# Minibinder design against a bacterial IclR-family transcriptional regulator

The binder covers an exposed strand edge on the target, a bacterial IclR-family transcriptional regulator, along with the surface on either side. Its third strand pairs with that edge, its helix lies against a leucine-rich helical face, and its first two strands and their connecting loop reach a second patch of helix and loops. All structures and binding outcomes described here are computed, not measured.

Target sequence: MSNALERGLSALELLAGNAAGLPLQKVAETLGIPPSATHRMLNCLVEQGYVRQEHQHGNYILALKVVSLALRHLSQCSLVDLARPVLERLAGLSGELVRLSIVDADRLVWVSKAQGARSGLRYDPDAGAEAKLCCTASGLAWLSCLSNEQALELVYRQGLARPGEYGPNAPTTVEDLLARL

Starting binder sequence: GIHIRRMPNPDPRPGPALPVTIRVEARDGELPVVVAIEFSDPDADDATLDQYVDEVEREAQAFRRALRREFG

Modelled complex:
Amino acid sequence: MSNALERGLSALELLAGNAAGLPLQKVAETLGIPPSATHRMLNCLVEQGYVRQEHQHGNYILALKVVSLALRHLSQCSLVDLARPVLERLAGLSGELVRLSIVDADRLVWVSKAQGARSGLRYDPDAGAEAKLCCTASGLAWLSCLSNEQALELVYRQGLARPGEYGPNAPTTVEDLLARL
Amino acid sequence: GIHIRRMPNPDPRPGPALPVTIRVEARDGELPVVVAIEFSDPDADDATLDQYVDEVEREAQAFRRALRREFG
């Protein structure tokens, strides 16, 4: 059973993955929270400025306050600015997509990228997204720097991919993953 | 530390690719960062990566120095 704080944080994470927002019923169903409790929780988040609703009965959408907090934090670290020229040079050199990730406790979060195969940079639709460790280049890159014991602990906590969820070269067993590390 | 590692790209885009991994720790254990190059060419091999290795190493070292200067 999750407490009110856990429910609110889960709602923010859910809405972050749905830029057009979600109606009350979809939030309730996805989080497994009764509709009346979901409504009270979402209204609290609206009152606190973390969520907005365009009109009564409209979709709930992540508010700009959340984005501003994240950007303020990242700008204080200077990491993305320091990394940008490196990402751009590596992308130019390789002609490939280059991603920057931050290790945040036991998670790997994509925060920036440079696309080398095309002129100009695109929006980064994966910014703030958590990388699937077993199944992404960034995830395998991080795991390869860890002991096998540490890597397995992280993967067990996050989970392996289900068959067909990623490309045909994605490991689906612990043995396959370890062979790649 | 800096790690340059070749491994198949498991990204759902078509075909296998060989990621080149650059891991740079910004500070002693505080905020490790990972840079990955996601090669899309299924025919890329060690010889293809080798032509980039010296330049990748130089960029990784420059990045590490910048991070240590800013955060060290």
């Amino acid at each position: 059973m999750s407490n009110a704080l856990e429910r609110g944080l889960s709602a923010l994470e859910l809405l972050a993955g749905n830029a057009a927002g979600l109606p009350l019923q979809k939030v309730a169903e996805t989080l497994g929270i009764p509709p009346s409790a979901t409504h009270r929780m979402l209204n609290c988040l609206v009152e606190q400025g973390y969520v907005r609703q365009e009109h009564q009965h409209g979709n709930y959408i992540l508010a700009l306050k959340v984005v501003s907090l994240a950007l303020r934090h990242l700008s204080q670290c200077s990491l993305v600015d320091l990394a940008r020229p490196v990402l751009e040079r590596l992308a130019g050199l390789s002609g490939e997509l280059v991603r920057l990730s931050i290790v945040d406790a036991d998670r790997l979060v994509w925060v920036s990228k440079a696309q080398g195969a095309r002129s100009g940079l695109r929006y980064d639709p994966d910014a703030g997204a958590e990388a699937k460790l077993c199944c992404t280049a960034s995830g395998l890159a991080w795991l390869s720097c860890l002991s096998n014991e540490q890597a397995l602990e992280l993967v067990y906590r996050q989970g392996l991919a289900r068959p067909g969820e990623y490309g045909p070269n994605a490991p689906t067993t612990v043995e396959d993953l370890l062979a790649r590390l | 530390g800096i790690h340059i590692r070749r491994m198949p790209n498991p990204d759902p885009r078509p075909g296998p690719a060989l990621p080149v991994t650059i891991r740079v720790e910004a500070r002693d254990g505080e905020l490790p960062v990972v840079v990955a190059i996601e090669f899309s060419d299924p025919d890329a091999d060690d010889a293809t990566l080798d032509q980039y290795v010296d330049e990748v190493e130089r960029e990784a070292q420059a990045f590490r120095r910048a991070l240590r200067r800013e955060f060290g």

Each variant is made from, and compared with, the current lead, meaning the best design so far.

Variant 1. Pro8 to Arg is predicted to improve binding greatly. Proline in this binder loop only grazes target Arg180, whereas arginine rests against target Asn169. A long, polar side chain probably reaches this target loop more easily. Arg8 is carried forward.

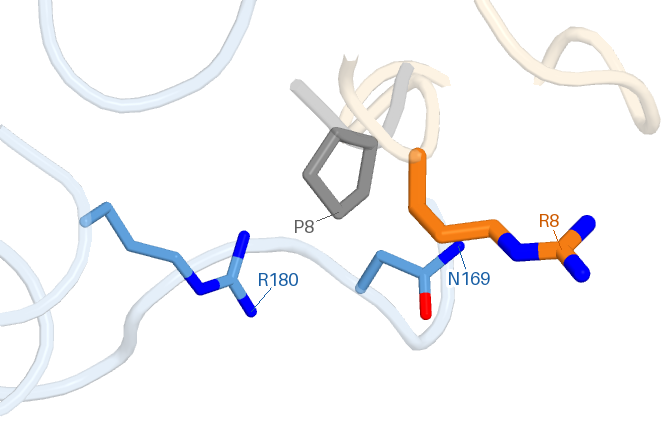
Pro8 to Arg, with the old side chain in gray, the new one in orange, and target Asn169 and Arg180 in blue. Only one of the repeated predictions is pictured each time, with dashes for its possible hydrogen bonds; the text follows the consensus of the predictions, so the two can differ.

Variant 2. With Val35 to Trp, predicted affinity is much lower. Valine sits midway along the third strand, against target Leu87. No reliable bound arrangement emerges for the variant, so crowding by the large indole ring is only an inference. Val35 stays.

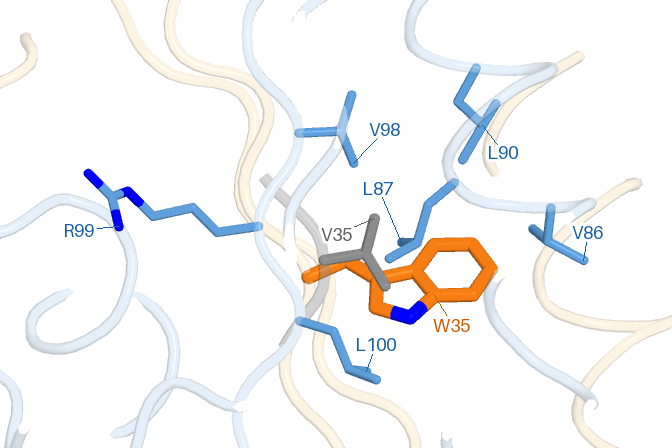
Val35 to Trp, with target Leu87, Leu90, Val98 and Leu100.

Variant 3. Val35 to Tyr is expected to give a much weaker binder. This variant also cannot be placed on the target with confidence. Both results suggest that the space beside target Leu87 fits a compact hydrophobic group better than an aromatic ring, and valine is kept.

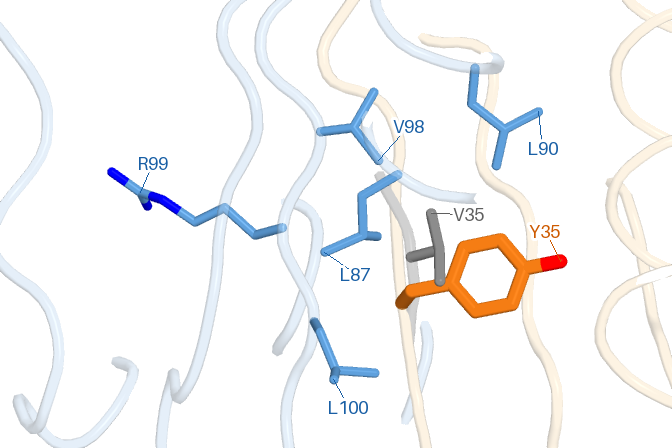
Val35 to Tyr, with target Leu87, Leu90, Val98 and Leu100.

Variant 4. Arg5 to Lys together with Arg8 to Tyr has a strongly negative predicted effect. Arg5, in the first strand, touches target Ser144 and hydrogen-bonds to the backbone of target Arg180, while lysine merely brushes target Leu181. Tyr8 gives up target Asn169 and finds no steady partner. Either loss could be responsible, and both arginines stay.

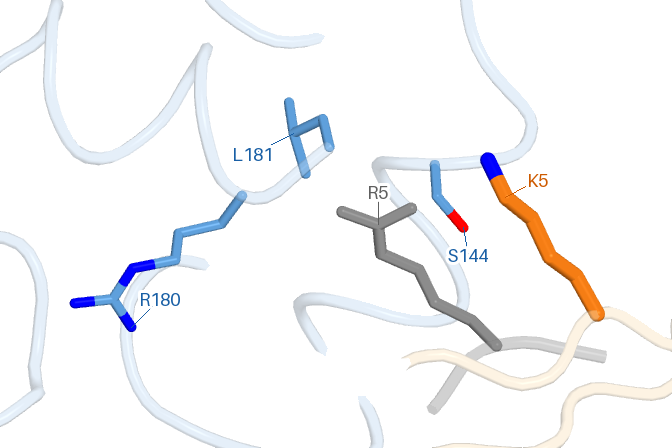
Arg5 to Lys, with target Ser144, Arg180 and Leu181.

Variant 5. Arg13 to Glu is predicted to impair binding severely. The loop arginine lies against target Leu97, but glutamate makes no lasting contact. Its shorter chain may offer the leucine less nonpolar surface, and the reversed charge may also matter. Arg13 is retained.

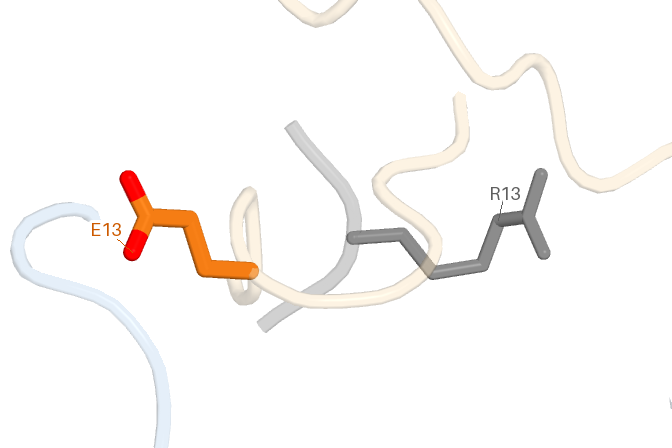
Arg13 to Glu, with the old binder laid onto the new pose and no target residue near enough to draw.

Variant 6. Predicted affinity is higher with Pro32 to Ile. Both residues touch target Val103 from the third strand, but isoleucine also makes a backbone hydrogen bond to it, a link seen in the starting design yet absent from the current lead. Unlike proline, isoleucine has a backbone NH and favors strands, which may steady the pairing. Nearby, binder Leu31 and Val33 gain contacts with target Leu79 and Ile102, respectively. This variant becomes the current lead.

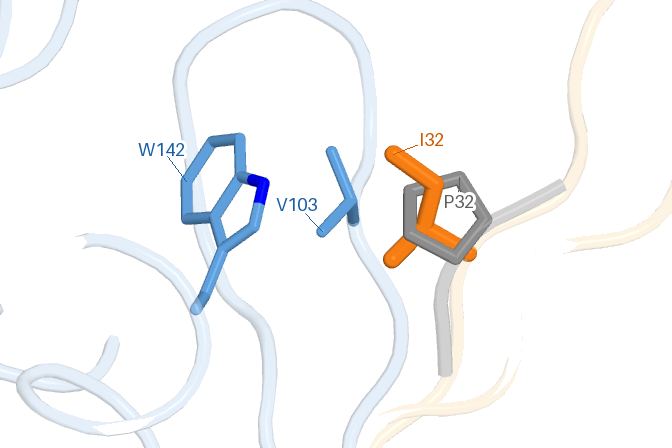
Pro32 to Ile, with target Val103 and Trp142.

Variant 7. Pro12 to His combined with Glu59 to Gln is expected to make a stronger binder. In the loop, proline's contact with target Gly167 gives way to a histidine that lies against target Tyr166 and hydrogen-bonds to the backbone of target Glu165. Binder Arg8 and Asn9 also gain hydrogen bonds to target Asn169. In the helix, Gln59 still touches target Arg89 and Leu90 but loses glutamate's salt bridge to that arginine. The added loop bonds could explain the gain, although neither replacement is tested alone. Both are carried forward.

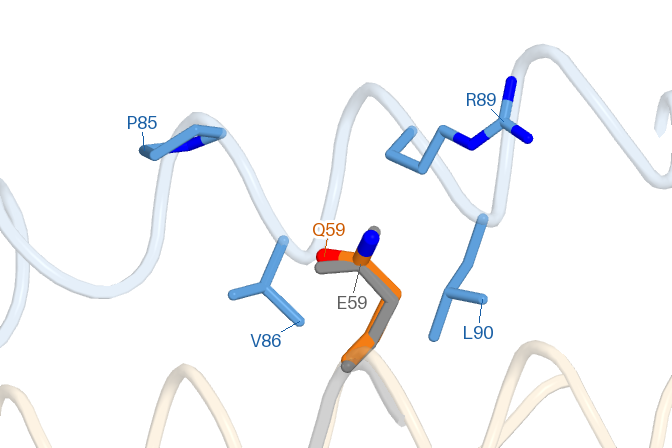
Glu59 to Gln, with target Pro85, Val86, Arg89 and Leu90.

Variant 8. The predicted effect of Val34 to Ser is negative. This third-strand position keeps its backbone bond to target Ser101 and trades packing against target Ser138 for a hydrogen bond to it. The new bond apparently does not repay the loss of valine's nonpolar bulk, so Val34 stays.

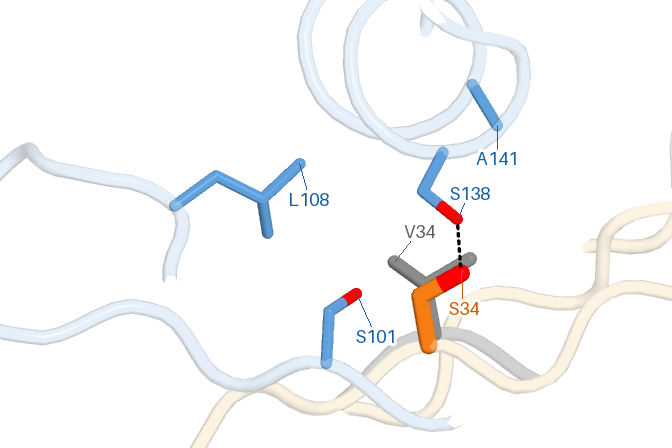
Val34 to Ser, with target Ser101, Leu108, Ser138 and Ala141.

Variant 9. Phe39 to Ser leaves predicted affinity about the same. At the end of the third strand, serine still touches target Glu96 and adds a hydrogen bond to it, while a few contacts elsewhere drop away. The aromatic ring seems dispensable, but the current lead is unchanged.

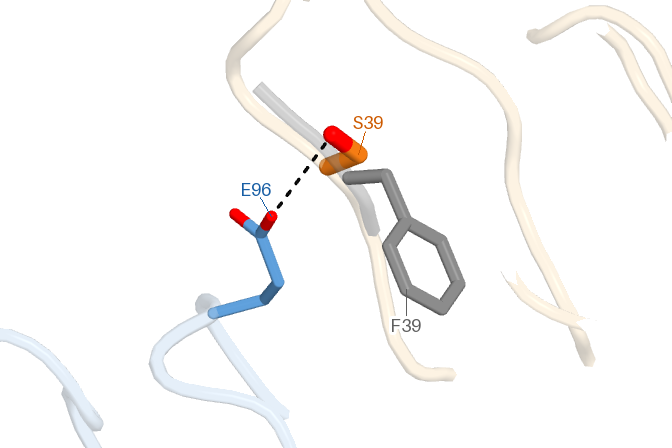
Phe39 to Ser, with target Glu96.

Variant 10. Glu55 to Asn is predicted to make little difference to binding. This helix position loses its salt bridge to target Arg89 and stays against target Leu93. The charge pair may be worth little, as is common where water competes for both partners. The replacement is not adopted.

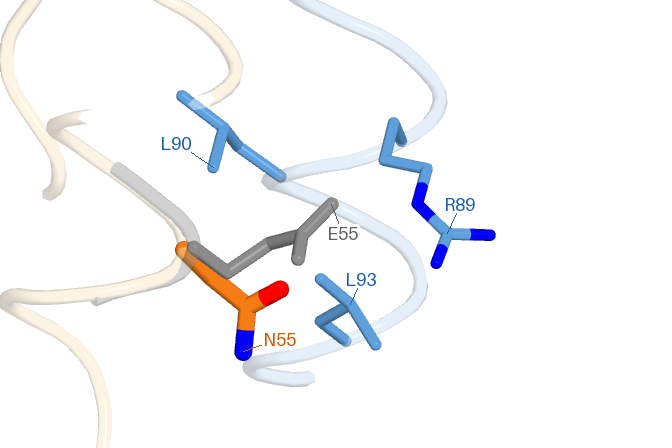
Glu55 to Asn, with target Arg89, Leu90 and Leu93.

Variant 11. With Arg8 to Met, the design is expected to be a far weaker binder. Arginine touches and hydrogen-bonds to target Asn169, despite the like charge of target Arg180 nearby. Methionine is also long but lacks arginine's hydrogen-bond donors. That may explain the drop, though the variant's placement is too uncertain to show contacts. Arg8 stays.

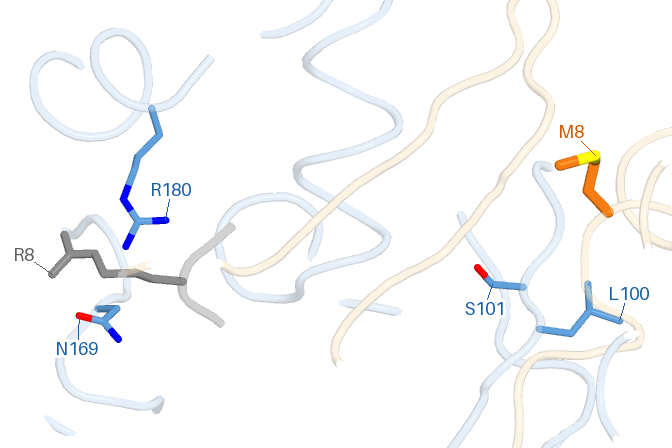
Arg8 to Met, laid onto the earlier design's pose, with target Leu100, Ser101, Asn169 and Arg180.

Variant 12. Val34 to Gln plus Gln59 to Trp lowers predicted affinity. Gln34 keeps valine's contacts and adds hydrogen bonds to target Ser138, while Trp59 extends the helix's packing to target Val86. Elsewhere, binder Asn9 loses its bond to target Asn169, and binder Phe63 leaves target Leu100. The larger side chains may shift the binder, but their effects cannot be separated. Neither is kept.

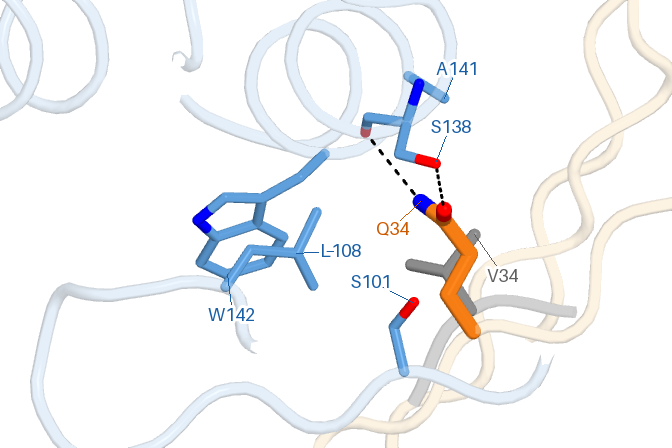
Val34 to Gln, with target Ser101, Leu108, Ser138 and Trp142.

Variant 13. For Glu55 to Val, the predicted effect is roughly neutral. Valine gives up the salt bridge to target Arg89, keeps target Leu93 and adds target Leu90. As with asparagine, the negative charge appears unnecessary here. The current lead stands.

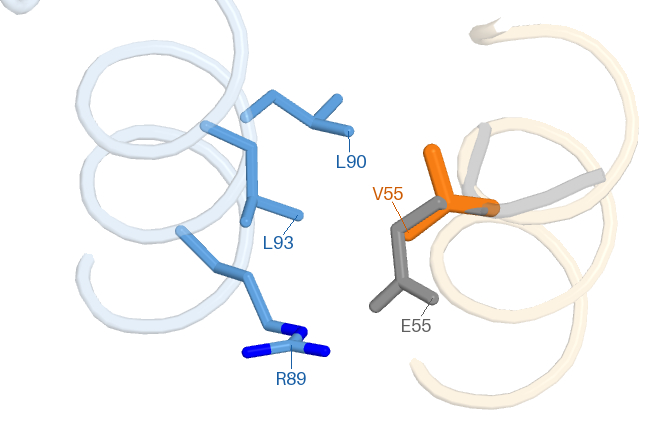
Glu55 to Val, with target Arg89, Leu90 and Leu93.

Variant 14. Asp11 to Trp is predicted to impair binding greatly. The loop aspartate rests on target Tyr166, whereas tryptophan spreads across target Leu140, Asn169, Ala170, Pro171 and Arg180. Meanwhile, binder Arg5 and Arg8 lose their hydrogen bonds to target Ser144 and Asn169, respectively. The ring probably gains its contacts by displacing more useful ones, and Asp11 is retained.

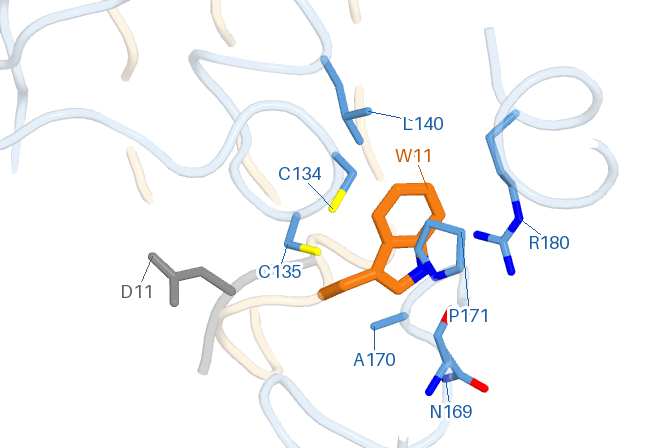
Asp11 to Trp, with target Leu140, Asn169, Ala170, Pro171 and Arg180.

Variant 15. Predicted affinity is far lower with Arg8 to Asn and Phe71 to Asn. Asn8 only skims target Asn169 and Arg180, suggesting that it is too short to bond as arginine does. At the end of the helix, Asn71 loses phenylalanine's hydrophobic contact with target Leu79. Either change could account for the drop, and both are discarded.

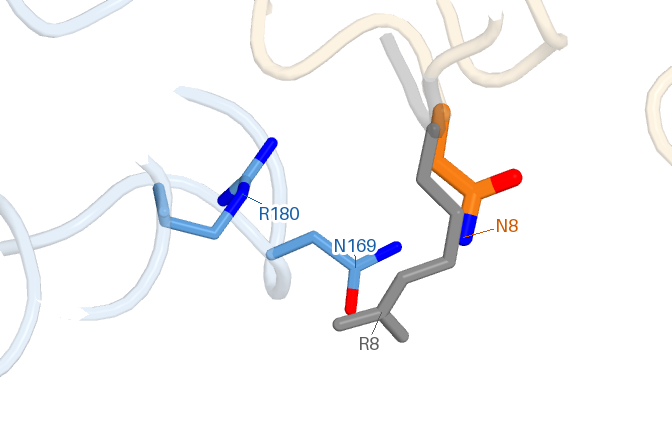
Arg8 to Asn, with target Asn169 and Arg180.

Variant 16. Met7 to Phe with Pro19 to Val is expected to bind about as well as the current lead. In the first strand, Phe7 keeps target Leu140 and Ala141 but loses target Ala137. In the second, Val19 picks up that alanine while retaining proline's contact with target Ala141. The hydrophobic patch stays covered, which may explain the even result. Neither replacement is adopted.

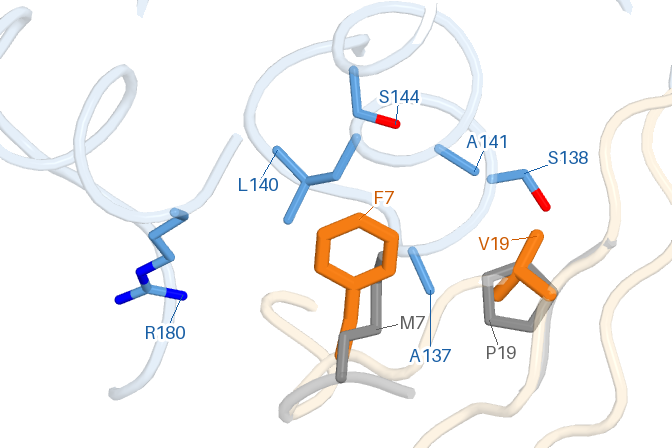
Met7 to Phe and Pro19 to Val, with target Ala137, Leu140 and Ala141.

The best design overall is variant 7, which carries Pro8 to Arg, Pro12 to His, Pro32 to Ile and Glu59 to Gln. Its predicted affinity is much higher than that of the starting binder, and its interface is modelled with confidence.

Final binder sequence: GIHIRRMRNPDHRPGPALPVTIRVEARDGELIVVVAIEFSDPDADDATLDQYVDEVERQAQAFRRALRREFG

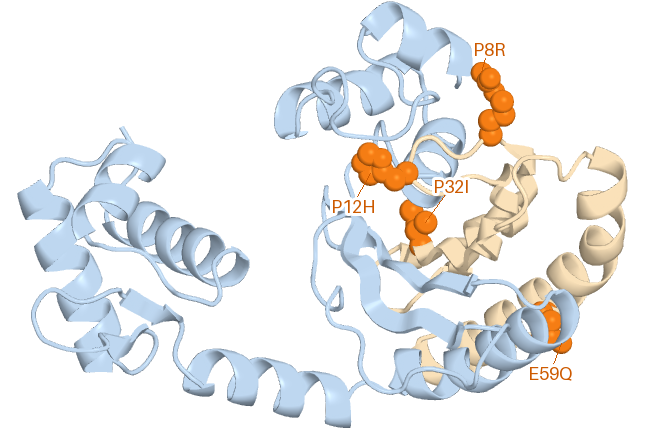
The final complex, with the target in pale blue, the binder in pale orange and the side chains that differ from the start as orange spheres.

The predictions favor a binder strand whose positions 32, 34, 36 and 38 make backbone bonds to target Val103, Ser101, Arg99 and Leu97. Branched hydrophobic residues suit this strand, with isoleucine at 32 and valine at 34 and 35. Alongside it, binder Tyr52, Phe63 and Phe71 cover the target's helical leucines, though none is tested alone. Binder position 55 needs no charge, 39 needs no ring, and 7 and 19 accept another hydrophobic pair.

On the other flank, the predictions favor long or hydrogen-bonding side chains: binder Arg8 at target Asn169, binder Arg13 at target Leu97 and, on evidence from paired replacements only, binder Arg5 and His12 bonded to the target backbone. They disfavor large aromatic rings at binder positions 11 and 35, serine at 34, glutamate at 13 and the loss of arginine at 8.